# A nanobody interface on an Asgard VapC9 PIN-like protein

The surface covered by the nanobody was largely helical, with exposed aliphatic side chains lying among charged ones and a short strand and loops at its edge. It belonged to a VapC9 PIN-like domain-containing protein from the Asgard group. All structures and binding outcomes described here were computational estimates, and none was measured.

Target sequence: MVTVQIILDTNIPVLAIEGNFHLHEELERLISQKHEIVFLSACLREMDIIETKGRKLSRAIQLARKILEQIKIIEYDPPDITNVDDIILSYAKKHRPNCVVVTNDKGLKRKLRKEMIPVIFVKTLDHFELIGSID

Starting nanobody sequence: QVQLVESGGGLVRTGGSLRLSCAASGSDYFSSGLKWYRQAPGLQREWIATIFLLGMALYASSVEGRFTGSRENEETVYLYLNNLEPEDTAVYYCEVKDIDTGRSYWGQGTQVTVSS

Predicted complex (target, then binder):
Amino acid sequence: MVTVQIILDTNIPVLAIEGNFHLHEELERLISQKHEIVFLSACLREMDIIETKGRKLSRAIQLARKILEQIKIIEYDPPDITNVDDIILSYAKKHRPNCVVVTNDKGLKRKLRKEMIPVIFVKTLDHFELIGSID
Amino acid sequence: QVQLVESGGGLVRTGGSLRLSCAASGSDYFSSGLKWYRQAPGLQREWIATIFLLGMALYASSVEGRFTGSRENEETVYLYLNNLEPEDTAVYYCEVKDIDTGRSYWGQGTQVTVSS
Repeated sequence: MVTVQIILDTNIPVLAIEGNFHLHEELERLISQKHEIVFLSACLREMDIIETKGRKLSRAIQLARKILEQIKIIEYDPPDITNVDDIILSYAKKHRPNCVVVTNDKGLKRKLRKEMIPVIFVKTLDHFELIGSID
Repeated sequence: QVQLVESGGGLVRTGGSLRLSCAASGSDYFSSGLKWYRQAPGLQREWIATIFLLGMALYASSVEGRFTGSRENEETVYLYLNNLEPEDTAVYYCEVKDIDTGRSYWGQGTQVTVSS
């Protein structure tokens, strides 16, 4: 049985803190298959950068790191790719068709859908929506 | 002592556009996403948009596609109102909530009037 990887964009843990929503519960409602939630090492480095940009962002990142304690971190450092969105895309392409990316970033969503990778996004704080299919 | 100040309201013709701003001040709180509401005379206050710290925005269906939120910085948010109709006439308010205390803070509101 193949485990579906639910790949979080950098901003999703921060959004969960700001919106006070239950990330695991919302994702379990959408994904009936055996799954695991993952976060890429490049996204952790991006969080470090965001943390330096202001007092409120720093605090949000510190709280978001607590969410990540329950989430598997994937070490993934492809050569010659430095943009975090492209790193996410690269990882997702390698795990197709057994993955989904969670993001509200329009540019990343467009790139993922061009490669037929399913996307979950926050529609309202109580409603996540899936574009594409998992299997 | 959190303070929110809305600005940018005014009178505009049908089909016109306005940019509202909300400036939040106060250094001792962690806010949730900044929310925009509006209230027309005789109606209940309506949620219309939320703009988060990292710039993502959510919209009510009544304004999706016409209104766009953006964040300038941790304190200032804009709401661009496009293709305005007389039904958009209302006082527009912003709100933030302190995540630690649950306390909500509201601005005084800014009037938007859309003439036919």

Residues are numbered sequentially along each chain, without an antibody numbering scheme. One helical stretch of the target presented Asn11, Val14, Leu15, Ile17 and Glu18, a second presented Arg55, Lys56, Leu57, Arg59, Ala60 and Leu63, and residues 122 to 125 formed the edge. All substitutions were in the binder. Each mutant was made from, and compared with, the best design so far, called the template.

## The CDR2 face and its neighbours

With Phe52 to Tyr and Leu58 to Tyr in place, the target was predicted to be engaged far less well than by the starting template. In that template, both CDR2 residues lay against largely nonpolar surface: Phe52 against target Leu15, Glu18 and Leu125, and Leu58 against target Val122, Thr124 and Leu125. The mutant could not be placed reliably on the target, so its contacts were unknown. The added hydroxyls and bulk may have fitted this surface poorly.

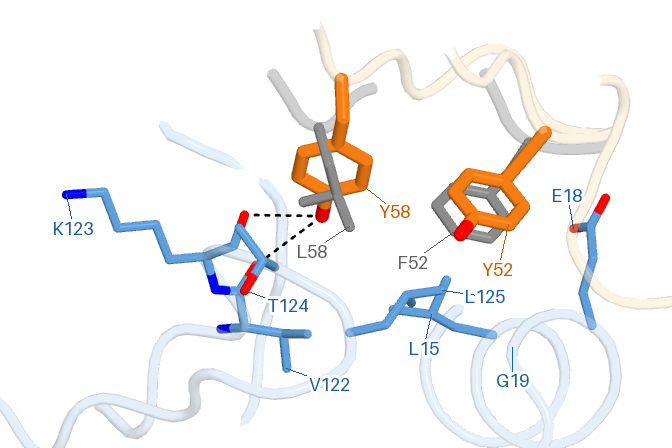
Phe52 to Tyr and Leu58 to Tyr near target Leu15, Glu18 and Val122 to Leu125, with old side chains in gray, new ones in orange and target residues in blue. These views use one predicted model apiece and draw its polar contacts as dashes; the text counts only contacts that most of the models share.

Under Leu53 to His and Ile99 to Ala, the modelled interface became neither stronger nor weaker, and the template was retained. His53 kept the main-chain hydrogen bond to target Glu18 and added another bond to that residue, but gave up leucine's contact with target Leu57. A polar gain may have offset a nonpolar loss. Position 99, in CDR3, only grazed the target with either side chain.

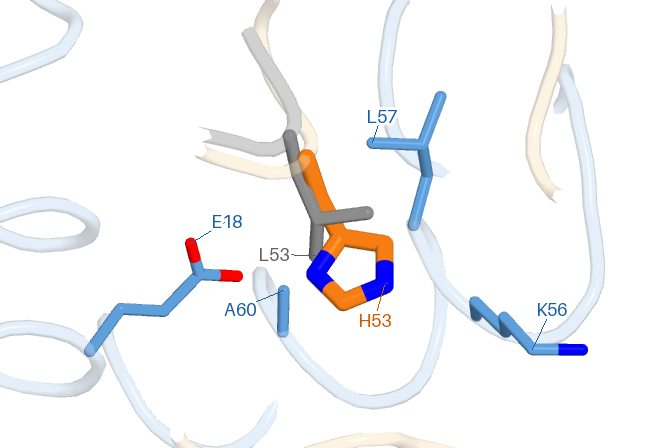
Leu53 to His beside target Glu18, Lys56 and Leu57.

In the variant combining Ser31 to Ala with Leu53 to Met, predicted recognition of the target was intact but no better, so neither was adopted. Methionine, flexible and nonpolar, reproduced leucine's contacts with target Glu18, Lys56 and Leu57. Position 31, in CDR1, merely exchanged a faint contact with target Lys56 for one with Glu18.

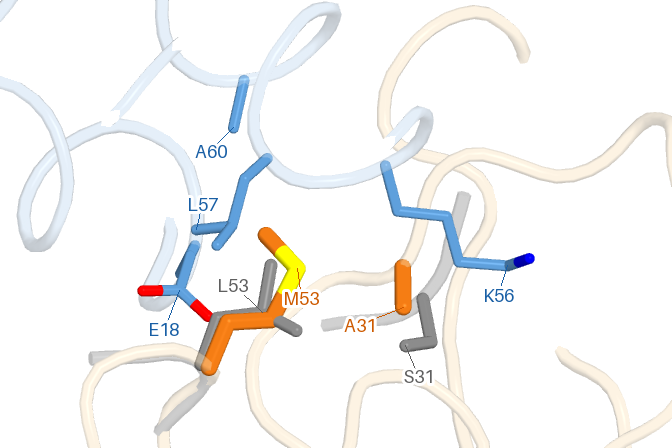
Ser31 to Ala and Leu53 to Met near target Glu18, Lys56 and Leu57.

Leu58 to Ile and Asp100 to Val rendered the binder neither more nor less potent in predicted binding, and the template again stood. Ile58 stayed against target Val122 and Thr124 but left Leu125, which binder Lys35 and Trp47 now touched. Val100 could not replace aspartate's salt bridge with target Arg59, suggesting that this bridge was dispensable here or that its loss was compensated.

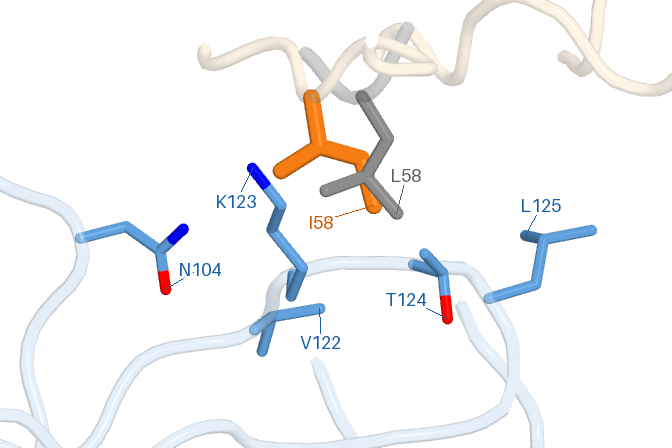
Leu58 to Ile beside target Val122, Thr124 and Leu125.

## The surface around target Glu18

In comparison to the template, the binder carrying Gly33 to Ala and Lys97 to Arg showed a gain in predicted affinity, and it became the new template. Gly33 had only brushed target Glu18, whereas Ala33 rested against it and formed a hydrogen bond between the two main chains. Lys97 had lacked a persistent partner, but the longer arginine hydrogen-bonded to the backbone of target Ile17 and met Asn20. Binder Ile99 also settled against target Arg59 and Ala60, while Phe30 withdrew from Ile17, Ala60 and Leu63. Either substitution could have contributed, since both added a hydrogen bond.

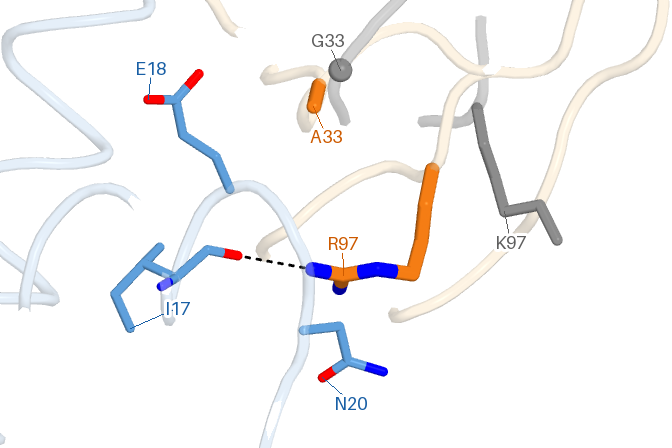
Gly33 to Ala and Lys97 to Arg beside target Ile17, Glu18 and Asn20.

With Ser31 to Asp and Ser32 to His in place, modelled engagement of the target was much worse than by the template, and the pair was dropped. The serines had lain against target Lys56 and Glu18, respectively. Asp31 instead grazed Glu18, a like charge, while His32 turned to Lys56. Binder Ile99 lost target Arg59 and Ala60, suggesting that added charge or bulk in CDR1 had disturbed the neighbouring loop.

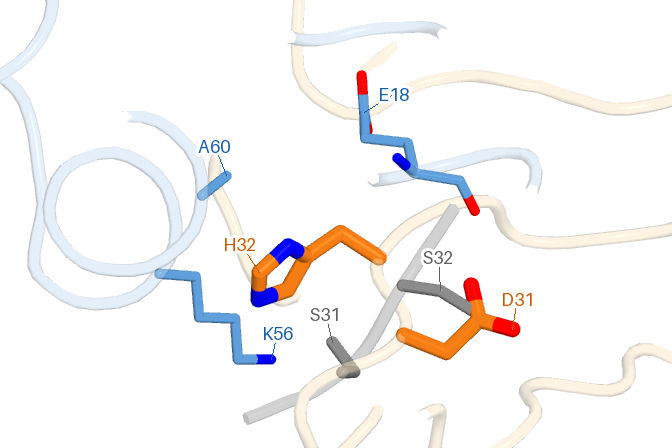
Ser31 to Asp and Ser32 to His near target Glu18 and Lys56.

Under Asp28 to Gln and Ala33 to His, the predicted interface became far weaker, and the template was kept. Position 28 made no lasting contact in either form. His33 still touched target Glu18 and hydrogen-bonded to its backbone, but the bond between the main chains was gone, as was the contact of binder Ile99 with target Arg59. The ring was plausibly too large for the close approach that alanine allowed, although an indirect effect of Gln28 was not excluded.

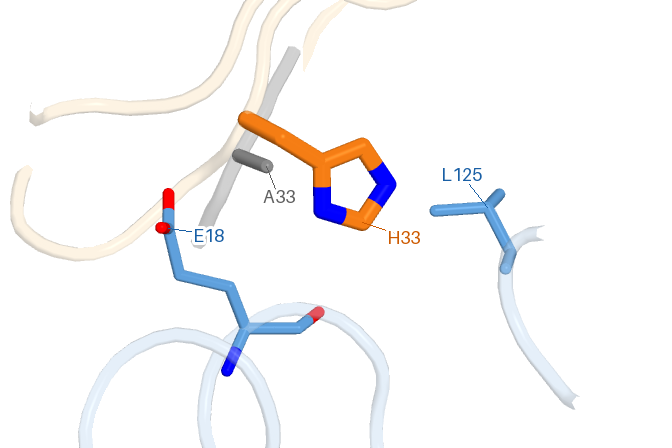
Ala33 to His near target Glu18 and Leu125.

## The CDR2 tip and the CDR1 loop

In the variant combining Leu54 to Ile with Met56 to Gln, predicted recognition was better, and both were carried forward. Like leucine, Ile54 contacted target Asn11, Val14 and Leu57, but it reached Ile50 in place of Leu15 and added a main-chain hydrogen bond to Glu18. Its branch near the backbone may have seated the loop differently in this mostly nonpolar recess. Gln56 left target Leu15 and remained beside Asn104, a reasonable neighbour for an amide. The two contributions were not separated.

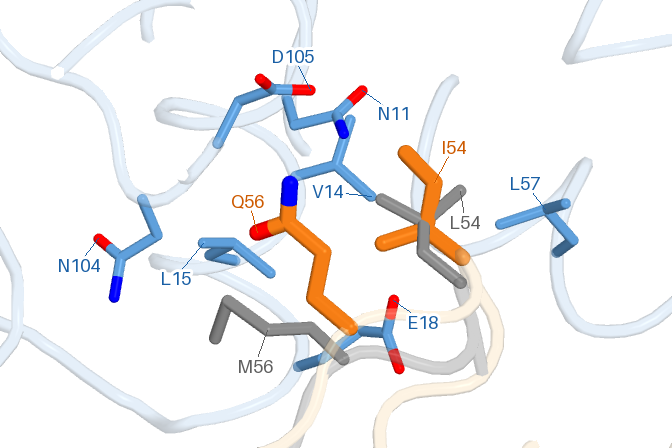
Leu54 to Ile and Met56 to Gln among target Asn11, Val14, Leu15, Glu18, Leu57 and Asn104.

Ser31 to Pro and Ser32 to Gly rendered the binder more potent in predicted binding, and this mutant became the template. Pro31 lay against target Lys56, which serine had only skimmed in the preceding template, while Gly32 retained little of serine's contact with Glu18. So small an exchange hardly explained the gain. Proline restricts the backbone and glycine permits unusual angles, so together they may have favored a suitable loop shape.

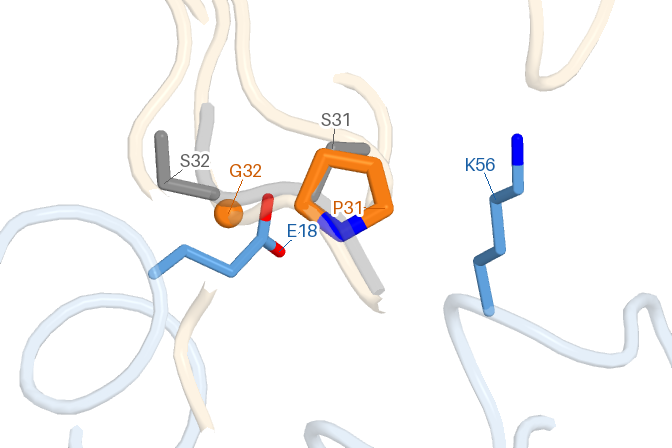
Ser31 to Pro and Ser32 to Gly near target Glu18 and Lys56.

## The basic rim at target Arg55, Lys56 and Arg59

In comparison to the template, the binder carrying Tyr29 to Gln and Leu53 to His showed a loss of predicted affinity and was set aside. Gln29 gained a backbone hydrogen bond to target Lys56, where tyrosine had made only slight contact, and His53 preserved leucine's contacts. Binder Phe30, however, left target Arg55, Lys56 and Arg59, and a new salt bridge from binder Asp28 to Lys56 evidently did not compensate. Because His53 had been tolerated earlier, a rearranged CDR1 was a possible cause, though the template had since changed.

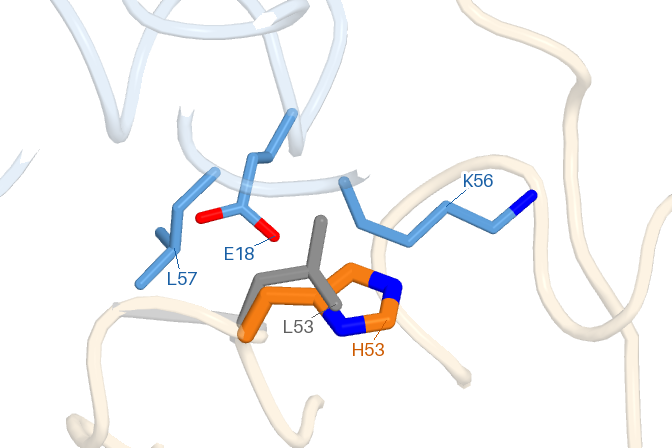
Leu53 to His beside target Glu18, Lys56 and Leu57.

With Tyr29 to Phe and Phe30 to Ser in place, the target was predicted to be engaged about as well as by the template, which was retained. Phe29 made a backbone hydrogen bond to target Lys56. Ser30 only brushed Arg59 where phenylalanine had covered the basic rim, and binder Glu75 lost its salt bridge with target Lys56. The contacts did not explain the tolerance, which cautioned against blaming the preceding loss on Phe30 alone.

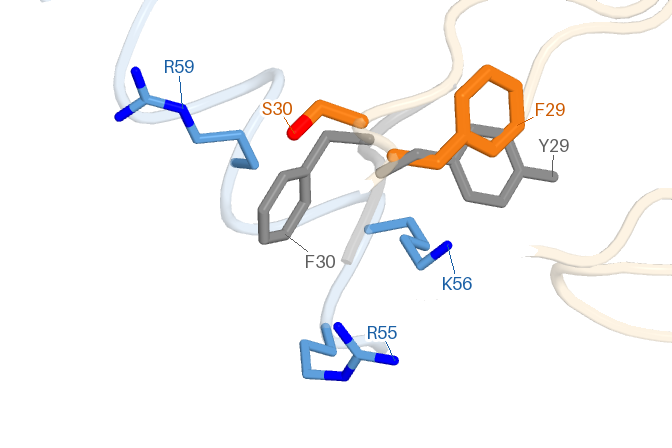
Tyr29 to Phe and Phe30 to Ser beside target Arg55, Lys56 and Arg59.

Under Pro31 to Arg and Leu53 to Asp, the modelled interface became much weaker, and both were rejected. Arg31 scarcely reached target Lys56, against which proline had rested, and binder Arg71 now lay close to that like charge. Asp53 kept the main-chain bond to target Glu18 but no longer lay against it. Each substitution placed a charge near one of the same sign, so repulsion may have added to the loss of proline's constraint.

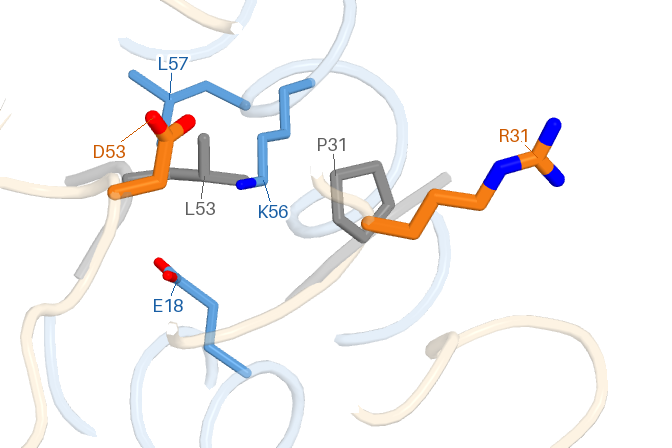
Pro31 to Arg and Leu53 to Asp near target Glu18, Lys56 and Leu57.

## The nonpolar contacts at target Leu15 and Leu63

In the variant combining Phe52 to Ser with Tyr59 to Glu, predicted recognition was far poorer, leaving the template in place. Serine was too small to cover target Leu15 and Glu18 as phenylalanine had, and binder Ala33 lost its main-chain bond to Glu18. Glu59 formed a salt bridge with target Lys106, where tyrosine had only grazed Lys123. This peripheral gain apparently could not repay the losses at the centre.

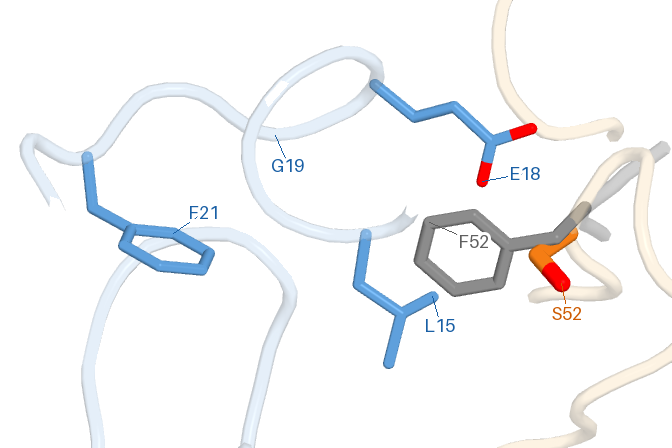
Phe52 to Ser beside target Leu15 and Glu18.

Leu53 to Arg and Asp100 to Trp rendered the binder much less potent in predicted binding, and neither was kept. Arg53 retained the main-chain bond to target Glu18 but lost Leu57 and brought a positive charge against Lys56. Trp100 exchanged the salt bridge with target Arg59 for contact with Leu63. Since the Val100 mutant had tolerated losing that bridge, arginine's charge or tryptophan's bulk seemed the likelier cause.

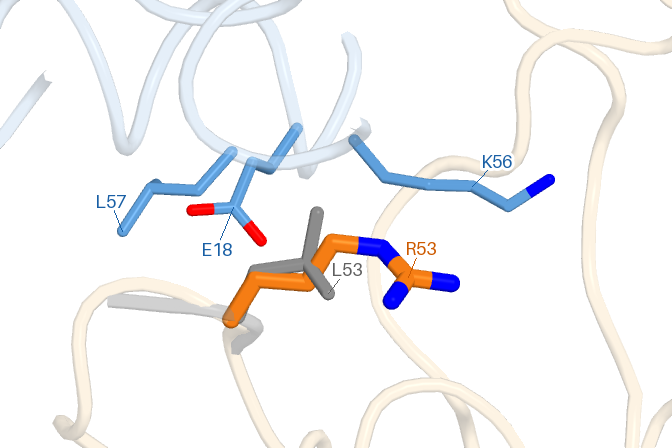
Leu53 to Arg beside target Glu18, Lys56 and Leu57.

In comparison to the template, the binder carrying Gly32 to Trp and Ile99 to Val showed a large loss of predicted affinity and was discarded. Trp32 touched target Glu18 as lightly as glycine had, and may have strained the loop. Ile99 had spanned target Ile17, Arg59, Ala60 and Leu63, whereas the shorter valine only skimmed Ile17 and Leu63. Ala99 had been tolerated before this patch formed, so any need for isoleucine probably depended on the later template.

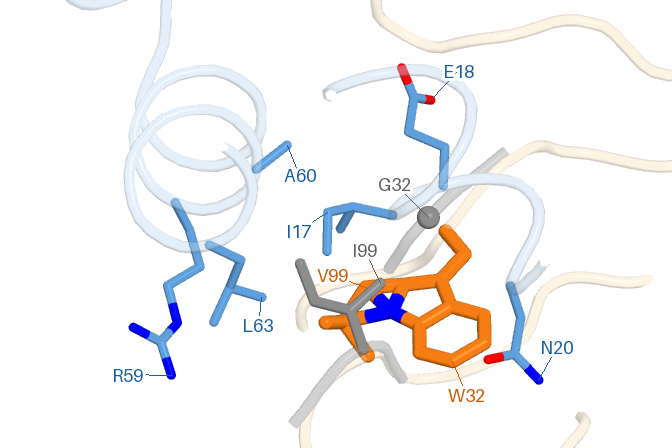
Gly32 to Trp and Ile99 to Val near target Ile17, Glu18, Arg59, Ala60 and Leu63.

## What the target wants from a binder

The best design combined Ser31 to Pro, Ser32 to Gly, Gly33 to Ala, Leu54 to Ile, Met56 to Gln and Lys97 to Arg. Its interface was modelled with confidence, and it was predicted to bind far better than the starting nanobody.

Final nanobody sequence: QVQLVESGGGLVRTGGSLRLSCAASGSDYFPGALKWYRQAPGLQREWIATIFLIGQALYASSVEGRFTGSRENEETVYLYLNNLEPEDTAVYYCEVRDIDTGRSYWGQGTQVTVSS

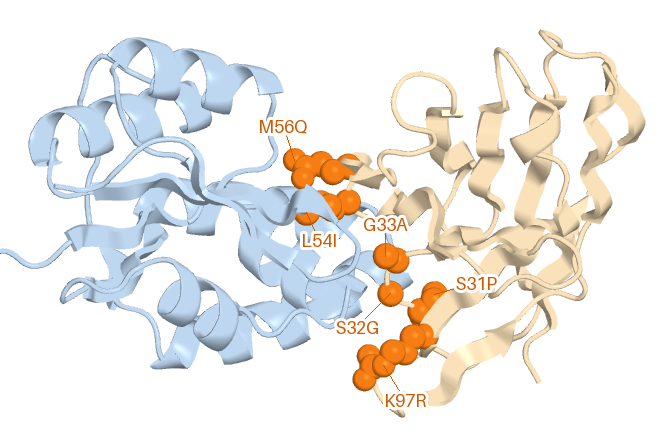
The final complex, with the target in pale blue, the binder in pale orange and side chains that differ from the start as orange spheres.

Because substitutions always came in pairs, preferences at single positions remained inferences. The predictions favored main-chain hydrogen bonds to target Glu18, made by binder residues 33, 53 and 54, surrounded by fitted nonpolar side chains. These were Phe52 over target Leu15, an uncharged residue such as leucine or methionine at 53, Ile54 beside target Val14, Ile50 and Leu57, an aliphatic residue at 58, and Ile99 across target Ile17, Ala60 and Leu63. They also favored a compact Pro31, Gly32 and Ala33 in CDR1, Gln56 beside target Asn104, and Arg97 reaching target Asn20.

At the basic rim, binder Glu74 hydrogen-bonded to the backbone of target residues 55 to 57 but was never varied, while Phe30 and the salt bridges of Glu75 and Asp100 could each be lost in some mutant without a predicted penalty. The predictions argued against charges at binder positions 31 and 53, bulky rings at 32 and 33, and hydroxyl-bearing replacements for Phe52.